Researcher: A lone lysine sits beside a hydrophobic, mostly helical patch on our target, a carrier domain-containing protein from Betaproteobacteria.

The target sequence is: MINPLSDFPSPDMTDPCIRQFVLQLLLEKGPIPAHIPIDEYPYLDVRHIDSLAFIKFIFRVEEKFGIRFTEADIVGQPIRTVGGLTGLIADSIG

The starting binder, a nanobody, is: DVQLVESGGGLVQPGGSLRLSCAASGFTSSTIFQGWFRQAPGKEREFIGAISLRFGVAFYAVSEKGRFTISRDNSKNTLYLQMNSLRPEDTAVYYCAALDDSGDSLRESDYWGQGTLVTVSS

How do they meet?

Modeller: All structures and outcomes here are computed, so experiments might show something different. Numbering runs sequentially along each chain, without an antibody scheme.

That lysine, target Lys56, makes hydrogen bonds and a salt bridge with the binder's CDR3 loop. CDR1 rests against target Leu52, Ile55, Lys56 and Phe59. CDR2 covers much of the patch, out to target Ile74 and Val75, and forms a salt bridge with target Glu62.

Researcher: In what direction, if any, would the binder swaps L99V and G103R move binding?

Modeller: Upward, by prediction, making this the incumbent, the best design so far. In CDR3, Leu99 has no steady target contact, whereas the shorter Val99 nestles against target Leu52. Arg103 keeps glycine's backbone hydrogen bond to target Lys56. The new hydrophobic contact may help, but this trial cannot separate the swaps.

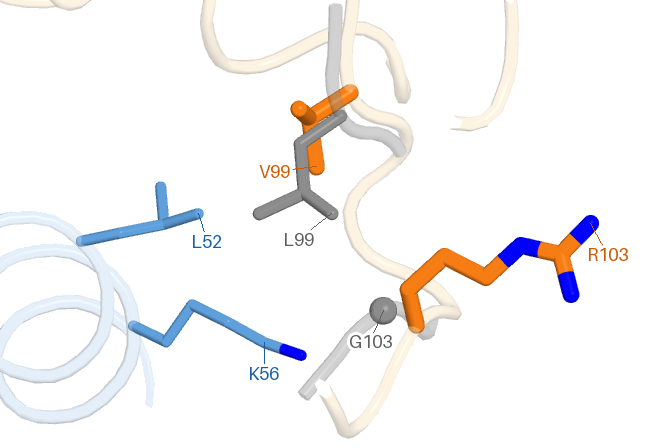
L99V and G103R beside target Leu52 and Lys56, with old side chains gray, new ones orange and target residues blue. Dashes in these pictures mark polar contacts in a single prediction; the text follows the consensus of the predictions, so the two can differ.

Researcher: If I32L and D104T were made in that incumbent, would binding suffer?

Modeller: Yes, predicted binding suffers badly. Ile32 in CDR1 touches target Leu52, Lys56 and Phe59, while Asp104 in CDR3 only grazes that lysine. The variant cannot be placed reliably on the target. Altered branching or the lost negative charge could be responsible.

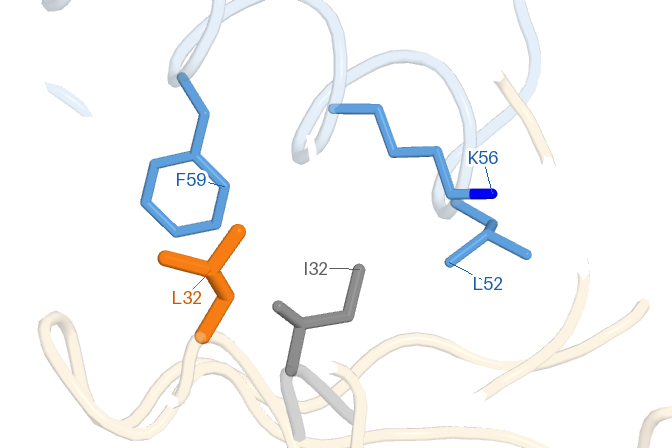
I32L beside target Leu52, Lys56 and Phe59.

Researcher: Suppose F33Y and R54K were introduced. What would happen to binding?

Modeller: It is expected to weaken greatly, with no dependable pose. Binder Phe33 lies against target Leu52 and Ile55, where tyrosine's hydroxyl might lack a partner. Arg54 in CDR2 touches target Phe59, pairs with target Glu62 and hydrogen-bonds to the backbone of target Phe69, despite the like charge of target Arg68 nearby. Lysine keeps the charge but has less reach. Either swap could be at fault.

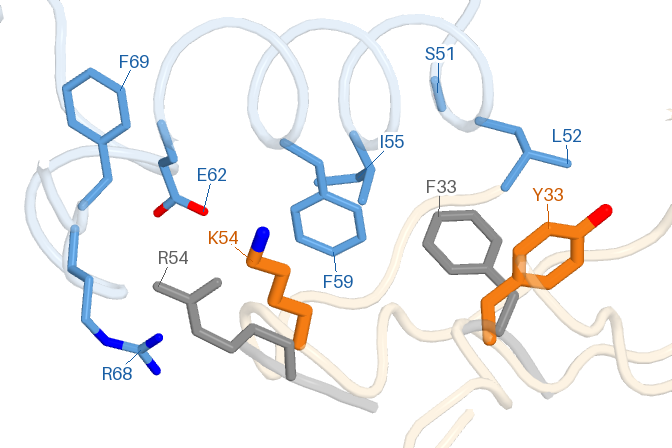
F33Y and R54K overlaid on the earlier pose, near target Leu52, Ile55, Phe59 and Glu62.

Researcher: Which way, if any, would L53V and V57I move binding?

Modeller: Downward, in the prediction. Both are in CDR2. Position 53 makes no steady contact either way, and Ile57 meets target Glu71, Ile74 and Val75 just as valine does. Binder Phe55, however, loses contact with target Phe69, so one swap or both may nudge the loop.

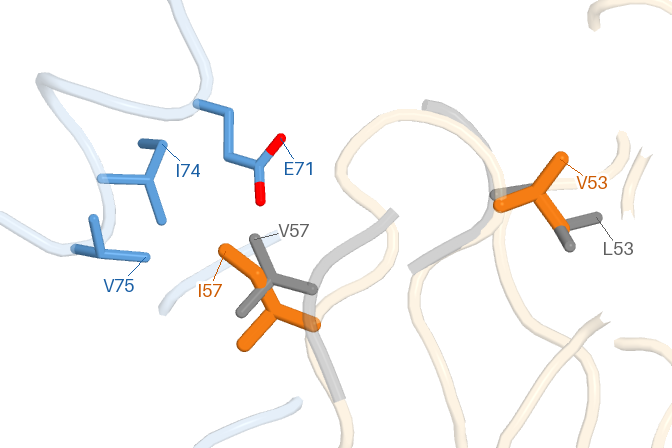
L53V and V57I, with target Glu71, Ile74 and Val75.

Researcher: If F33M and D101E were made, would binding suffer?

Modeller: No, modelled binding actually improves, and both swaps carry forward. Met33 keeps phenylalanine's contacts with target Leu52 and Ile55 and adds target Ser51, perhaps because a flexible chain follows the surface better. In CDR3, Asp101 only brushes target Lys56, while Glu101 makes a backbone hydrogen bond to it. Either could contribute.

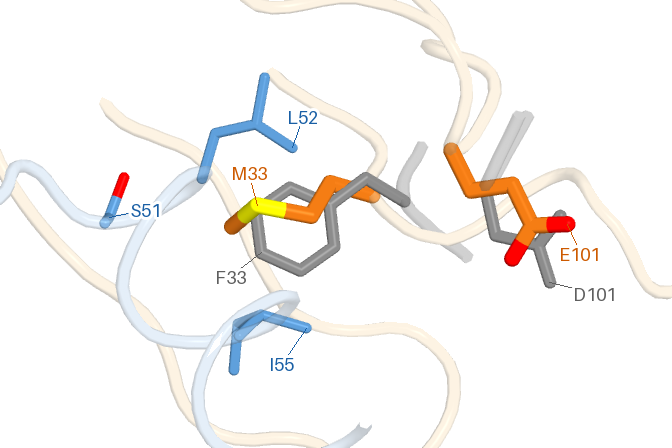
F33M and D101E, with target Ser51, Leu52 and Ile55.

Researcher: Suppose V57A were introduced into this new incumbent. What would happen?

Modeller: Predicted binding weakens sharply. Binder Val57 sits against target Ile74 and Val75, and with alanine no convincing pose emerges. A single methyl group is probably too small to cover that hydrophobic pair.

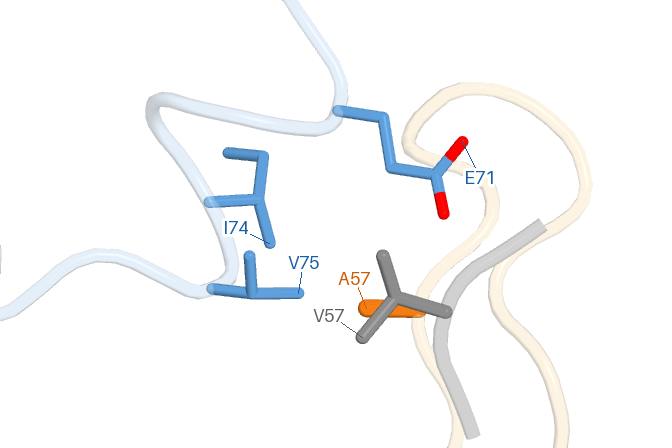
V57A overlaid on the earlier pose, near target Glu71, Ile74 and Val75.

Researcher: In what direction, if any, would D100S move binding?

Modeller: Upward, as computed, so Ser100 joins the incumbent. Neither aspartate nor serine at this CDR3 position touches the target steadily, so the contacts do not explain the gain.

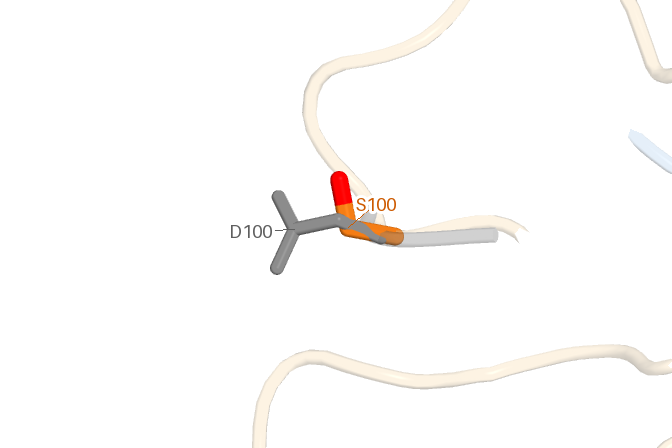
D100S, with no target residue close enough to draw.

Researcher: If L106Q were made, would binding suffer?

Modeller: Yes, a large loss is predicted. Leu106 in CDR3 leans on target Leu52, and the glutamine variant has no reliable placement. A polar amide is presumably a poor partner for that hydrocarbon side chain.

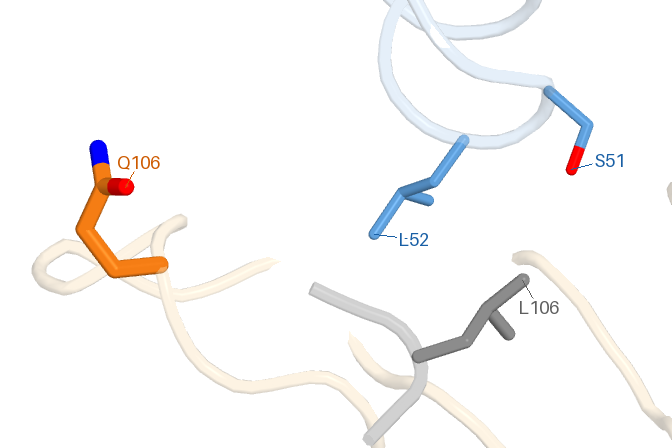
L106Q overlaid on the earlier pose, near target Ser51 and Leu52.

Researcher: Suppose F55E and V57F went in together. What would become of binding?

Modeller: It is expected to fall steeply, and the pose becomes uncertain. Binder Phe55 spans target Ile55, Ile58, Phe59, Thr70 and Ile74, a largely nonpolar surface where burying glutamate's charge should be costly. Binder Val57 meets target Glu71, Ile74 and Val75, where a ring may be too bulky. The trial does not apportion the damage.

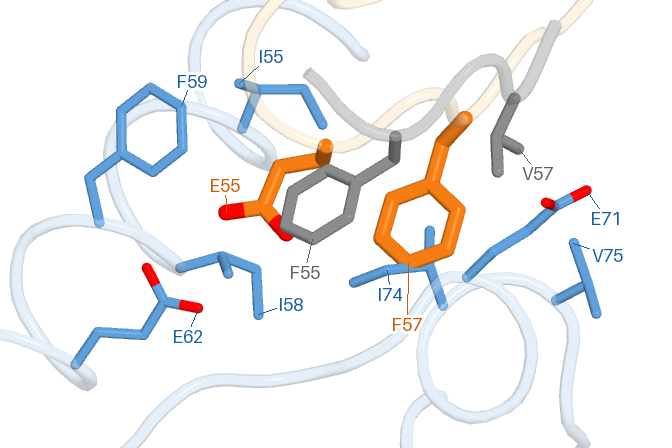
F55E and V57F overlaid on the earlier pose, near target Ile55, Ile58, Phe59, Ile74 and Val75.

Researcher: Which way, if any, would M33F alone move binding?

Modeller: Far downward, by prediction. Binder Met33 touches target Ser51, Leu52 and Ile55, whereas Phe33 meets target Ile55, Lys56 and Phe59 in a shifted pose. Binder Val57, Phe59 and Val62 lose their contacts with target Glu71, Phe54 and Arg47, respectively. This isolates methionine's advantage in the incumbent, although earlier designs do accommodate the ring.

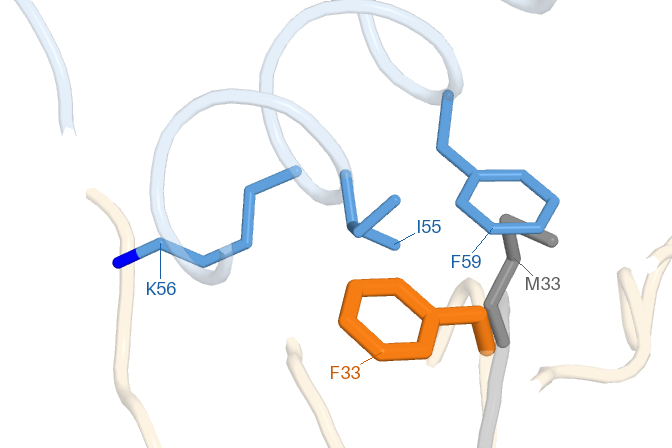
M33F with the old binder overlaid on the new pose, near target Ile55, Lys56 and Phe59.

Researcher: If M33F were paired with V99L, would binding suffer?

Modeller: Yes, modelled binding suffers heavily. In the incumbent, Met33 and Val99 both touch target Leu52; with both replaced, no trustworthy pose appears. The fit around that leucine may be spoiled, but M33F is so damaging alone that V99L's share is unclear.

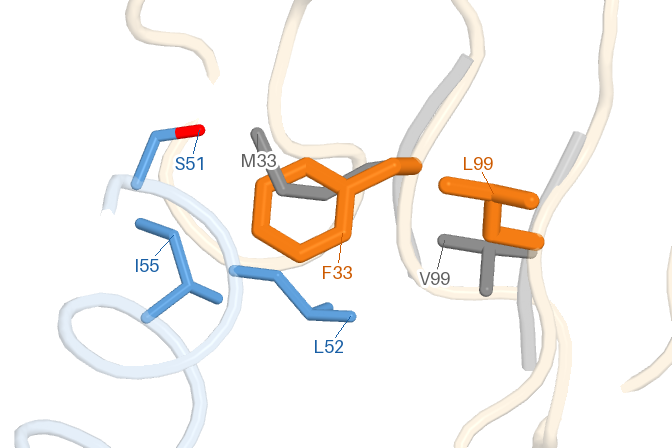
M33F and V99L overlaid on the earlier pose, near target Ser51, Leu52 and Ile55.

Researcher: Suppose T31I were introduced. What would happen to binding?

Modeller: Little change is predicted, and the incumbent keeps Thr31. Neither side chain at this CDR1 position has a steady target contact, so the extra hydrophobic surface probably goes unused.

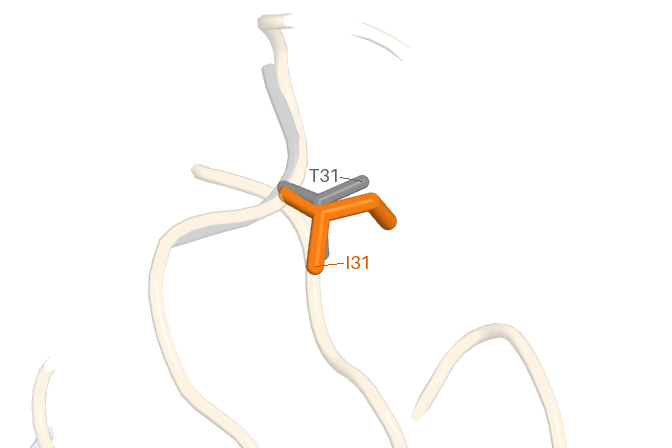
T31I, with no target residue near enough to show.

Researcher: In what direction, if any, would M33W move binding?

Modeller: Steeply downward, as computed. Methionine's fit against target Ser51, Leu52 and Ile55 gives way to an uncertain pose. As with phenylalanine, a rigid aromatic group seems to suit this spot less well than a slim, flexible chain.

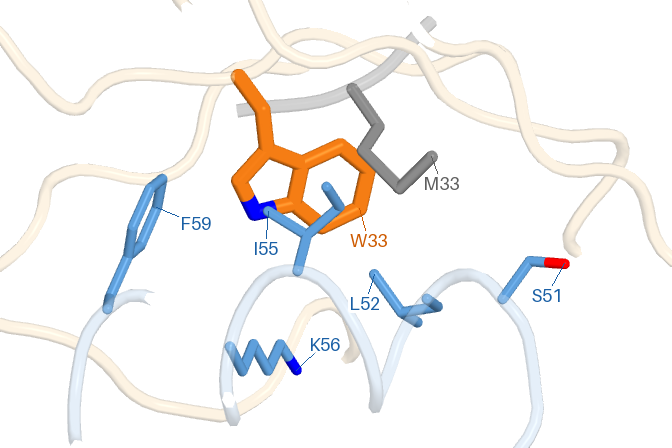
M33W beside target Ser51, Leu52, Ile55, Lys56 and Phe59.

Researcher: If V57M and E101L were made, would binding suffer?

Modeller: Yes, severely, according to the prediction. Binder Val57 rests on target Glu71, Ile74 and Val75, and binder Glu101 has its backbone hydrogen bond to target Lys56. The variant cannot be positioned with confidence. Methionine may be too long here, or leucine may unsettle CDR3, but neither effect is isolated.

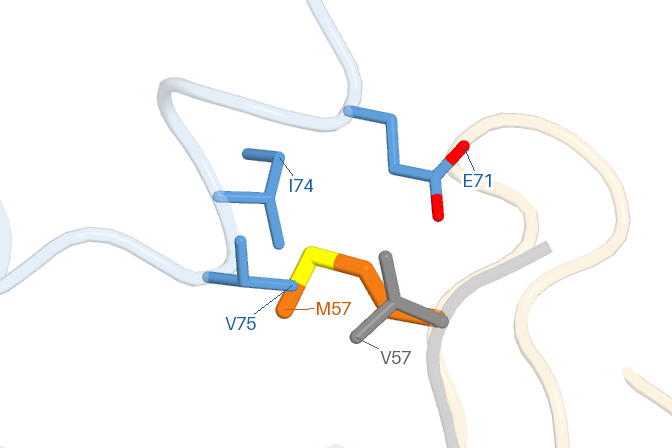
V57M overlaid on the earlier pose, near target Glu71, Ile74 and Val75.

Researcher: Suppose F55M and E101F were introduced. How would binding respond?

Modeller: It is expected to weaken greatly, again without a credible pose. Methionine is hydrophobic but may not match the broad coverage that binder Phe55 gives target Ile55, Ile58, Phe59, Thr70 and Ile74. A ring at binder position 101 could also disturb the backbone bond to target Lys56, so the cause stays open.

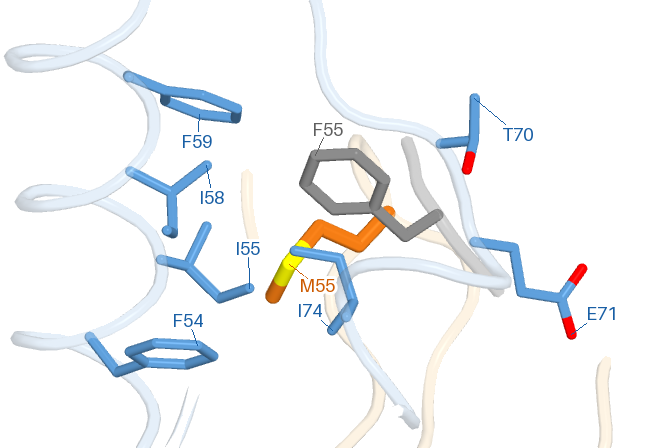
F55M overlaid on the earlier pose, near target Ile55, Ile58, Phe59, Thr70 and Ile74.

Researcher: Which way, if any, would M33F with R103G move binding?

Modeller: Far downward, in the prediction. This time Phe33 retains methionine's contacts with target Ser51, Leu52 and Ile55, and Gly103 keeps the backbone bond to target Lys56. Binder Asp104, though, loses its salt bridge to that lysine. Glycine might loosen the loop, but M33F alone already brings a large loss.

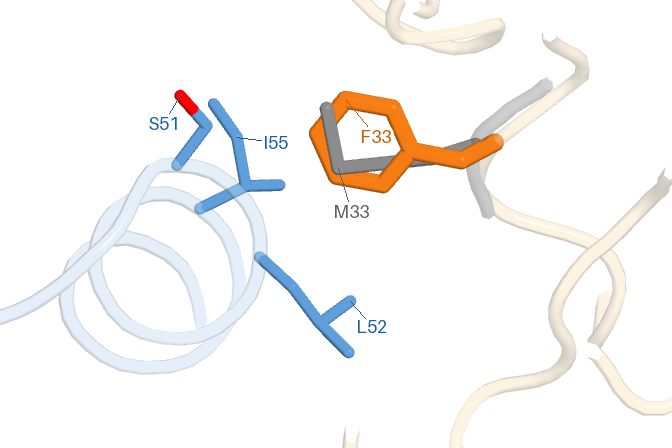
M33F beside target Ser51, Leu52 and Ile55.

Researcher: If T31I and V99L were made, would binding suffer?

Modeller: Yes, computed binding drops sharply. Binder position 31 still has no steady contact, and Leu99 loses valine's contact with target Leu52. Binder Phe47 now touches that leucine, while binder Ile32 leaves it and binder Met33 leaves target Ser51. Since T31I alone changes little, V99L is the likely cause.

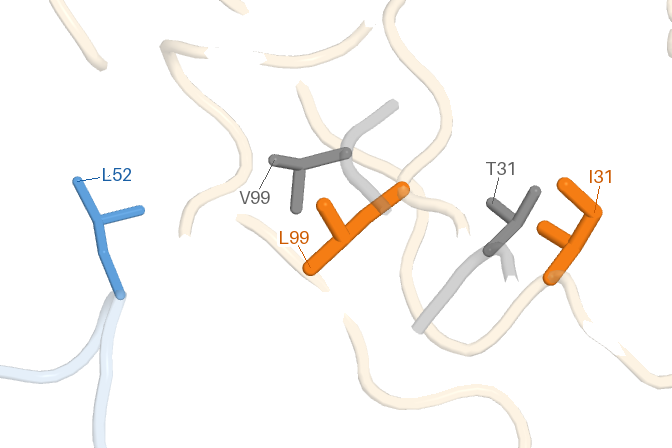
T31I and V99L, with target Leu52.

Researcher: Which design is best overall?

Modeller: The one carrying F33M, L99V, D100S, D101E and G103R. It is predicted to bind far better than the start, with a confidently modelled interface.

Its sequence is: DVQLVESGGGLVQPGGSLRLSCAASGFTSSTIMQGWFRQAPGKEREFIGAISLRFGVAFYAVSEKGRFTISRDNSKNTLYLQMNSLRPEDTAVYYCAAVSESRDSLRESDYWGQGTLVTVSS

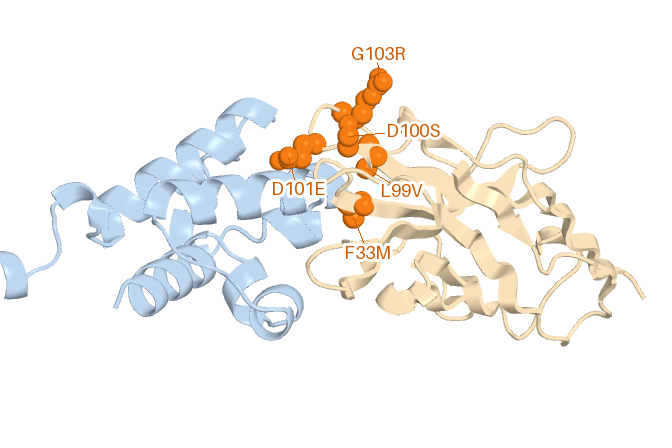
The final complex, with the target pale blue, the binder pale orange and side chains that differ from the start as orange spheres.

Researcher: What does this target want from a binder?

Modeller: The predictions favor closely fitted hydrophobic side chains. Around target Leu52 and Ile55, the binder does best with flexible Met33, nonpolar Leu106 and, most likely, compact Val99. Against target Ile74 and Val75, binder Val57 is preferred: alanine seems too small, and larger replacements fare worse too, though always alongside another swap. Binder Ile32 and the broad ring of binder Phe55 also carry the interface, but their replacements likewise come only in pairs.

Among the polar contacts, the favored design pairs binder Arg54 with target Glu62, and meets target Lys56 with a salt bridge from binder Asp104 and backbone hydrogen bonds from binder Glu101 and Arg103. Serine is preferred over aspartate at binder position 100, for no reason visible in the contacts.

The predictions argue against aromatic rings at binder position 33, resizing binder Val57 or Val99, and putting polar or charged groups where the binder covers the hydrophobic patch.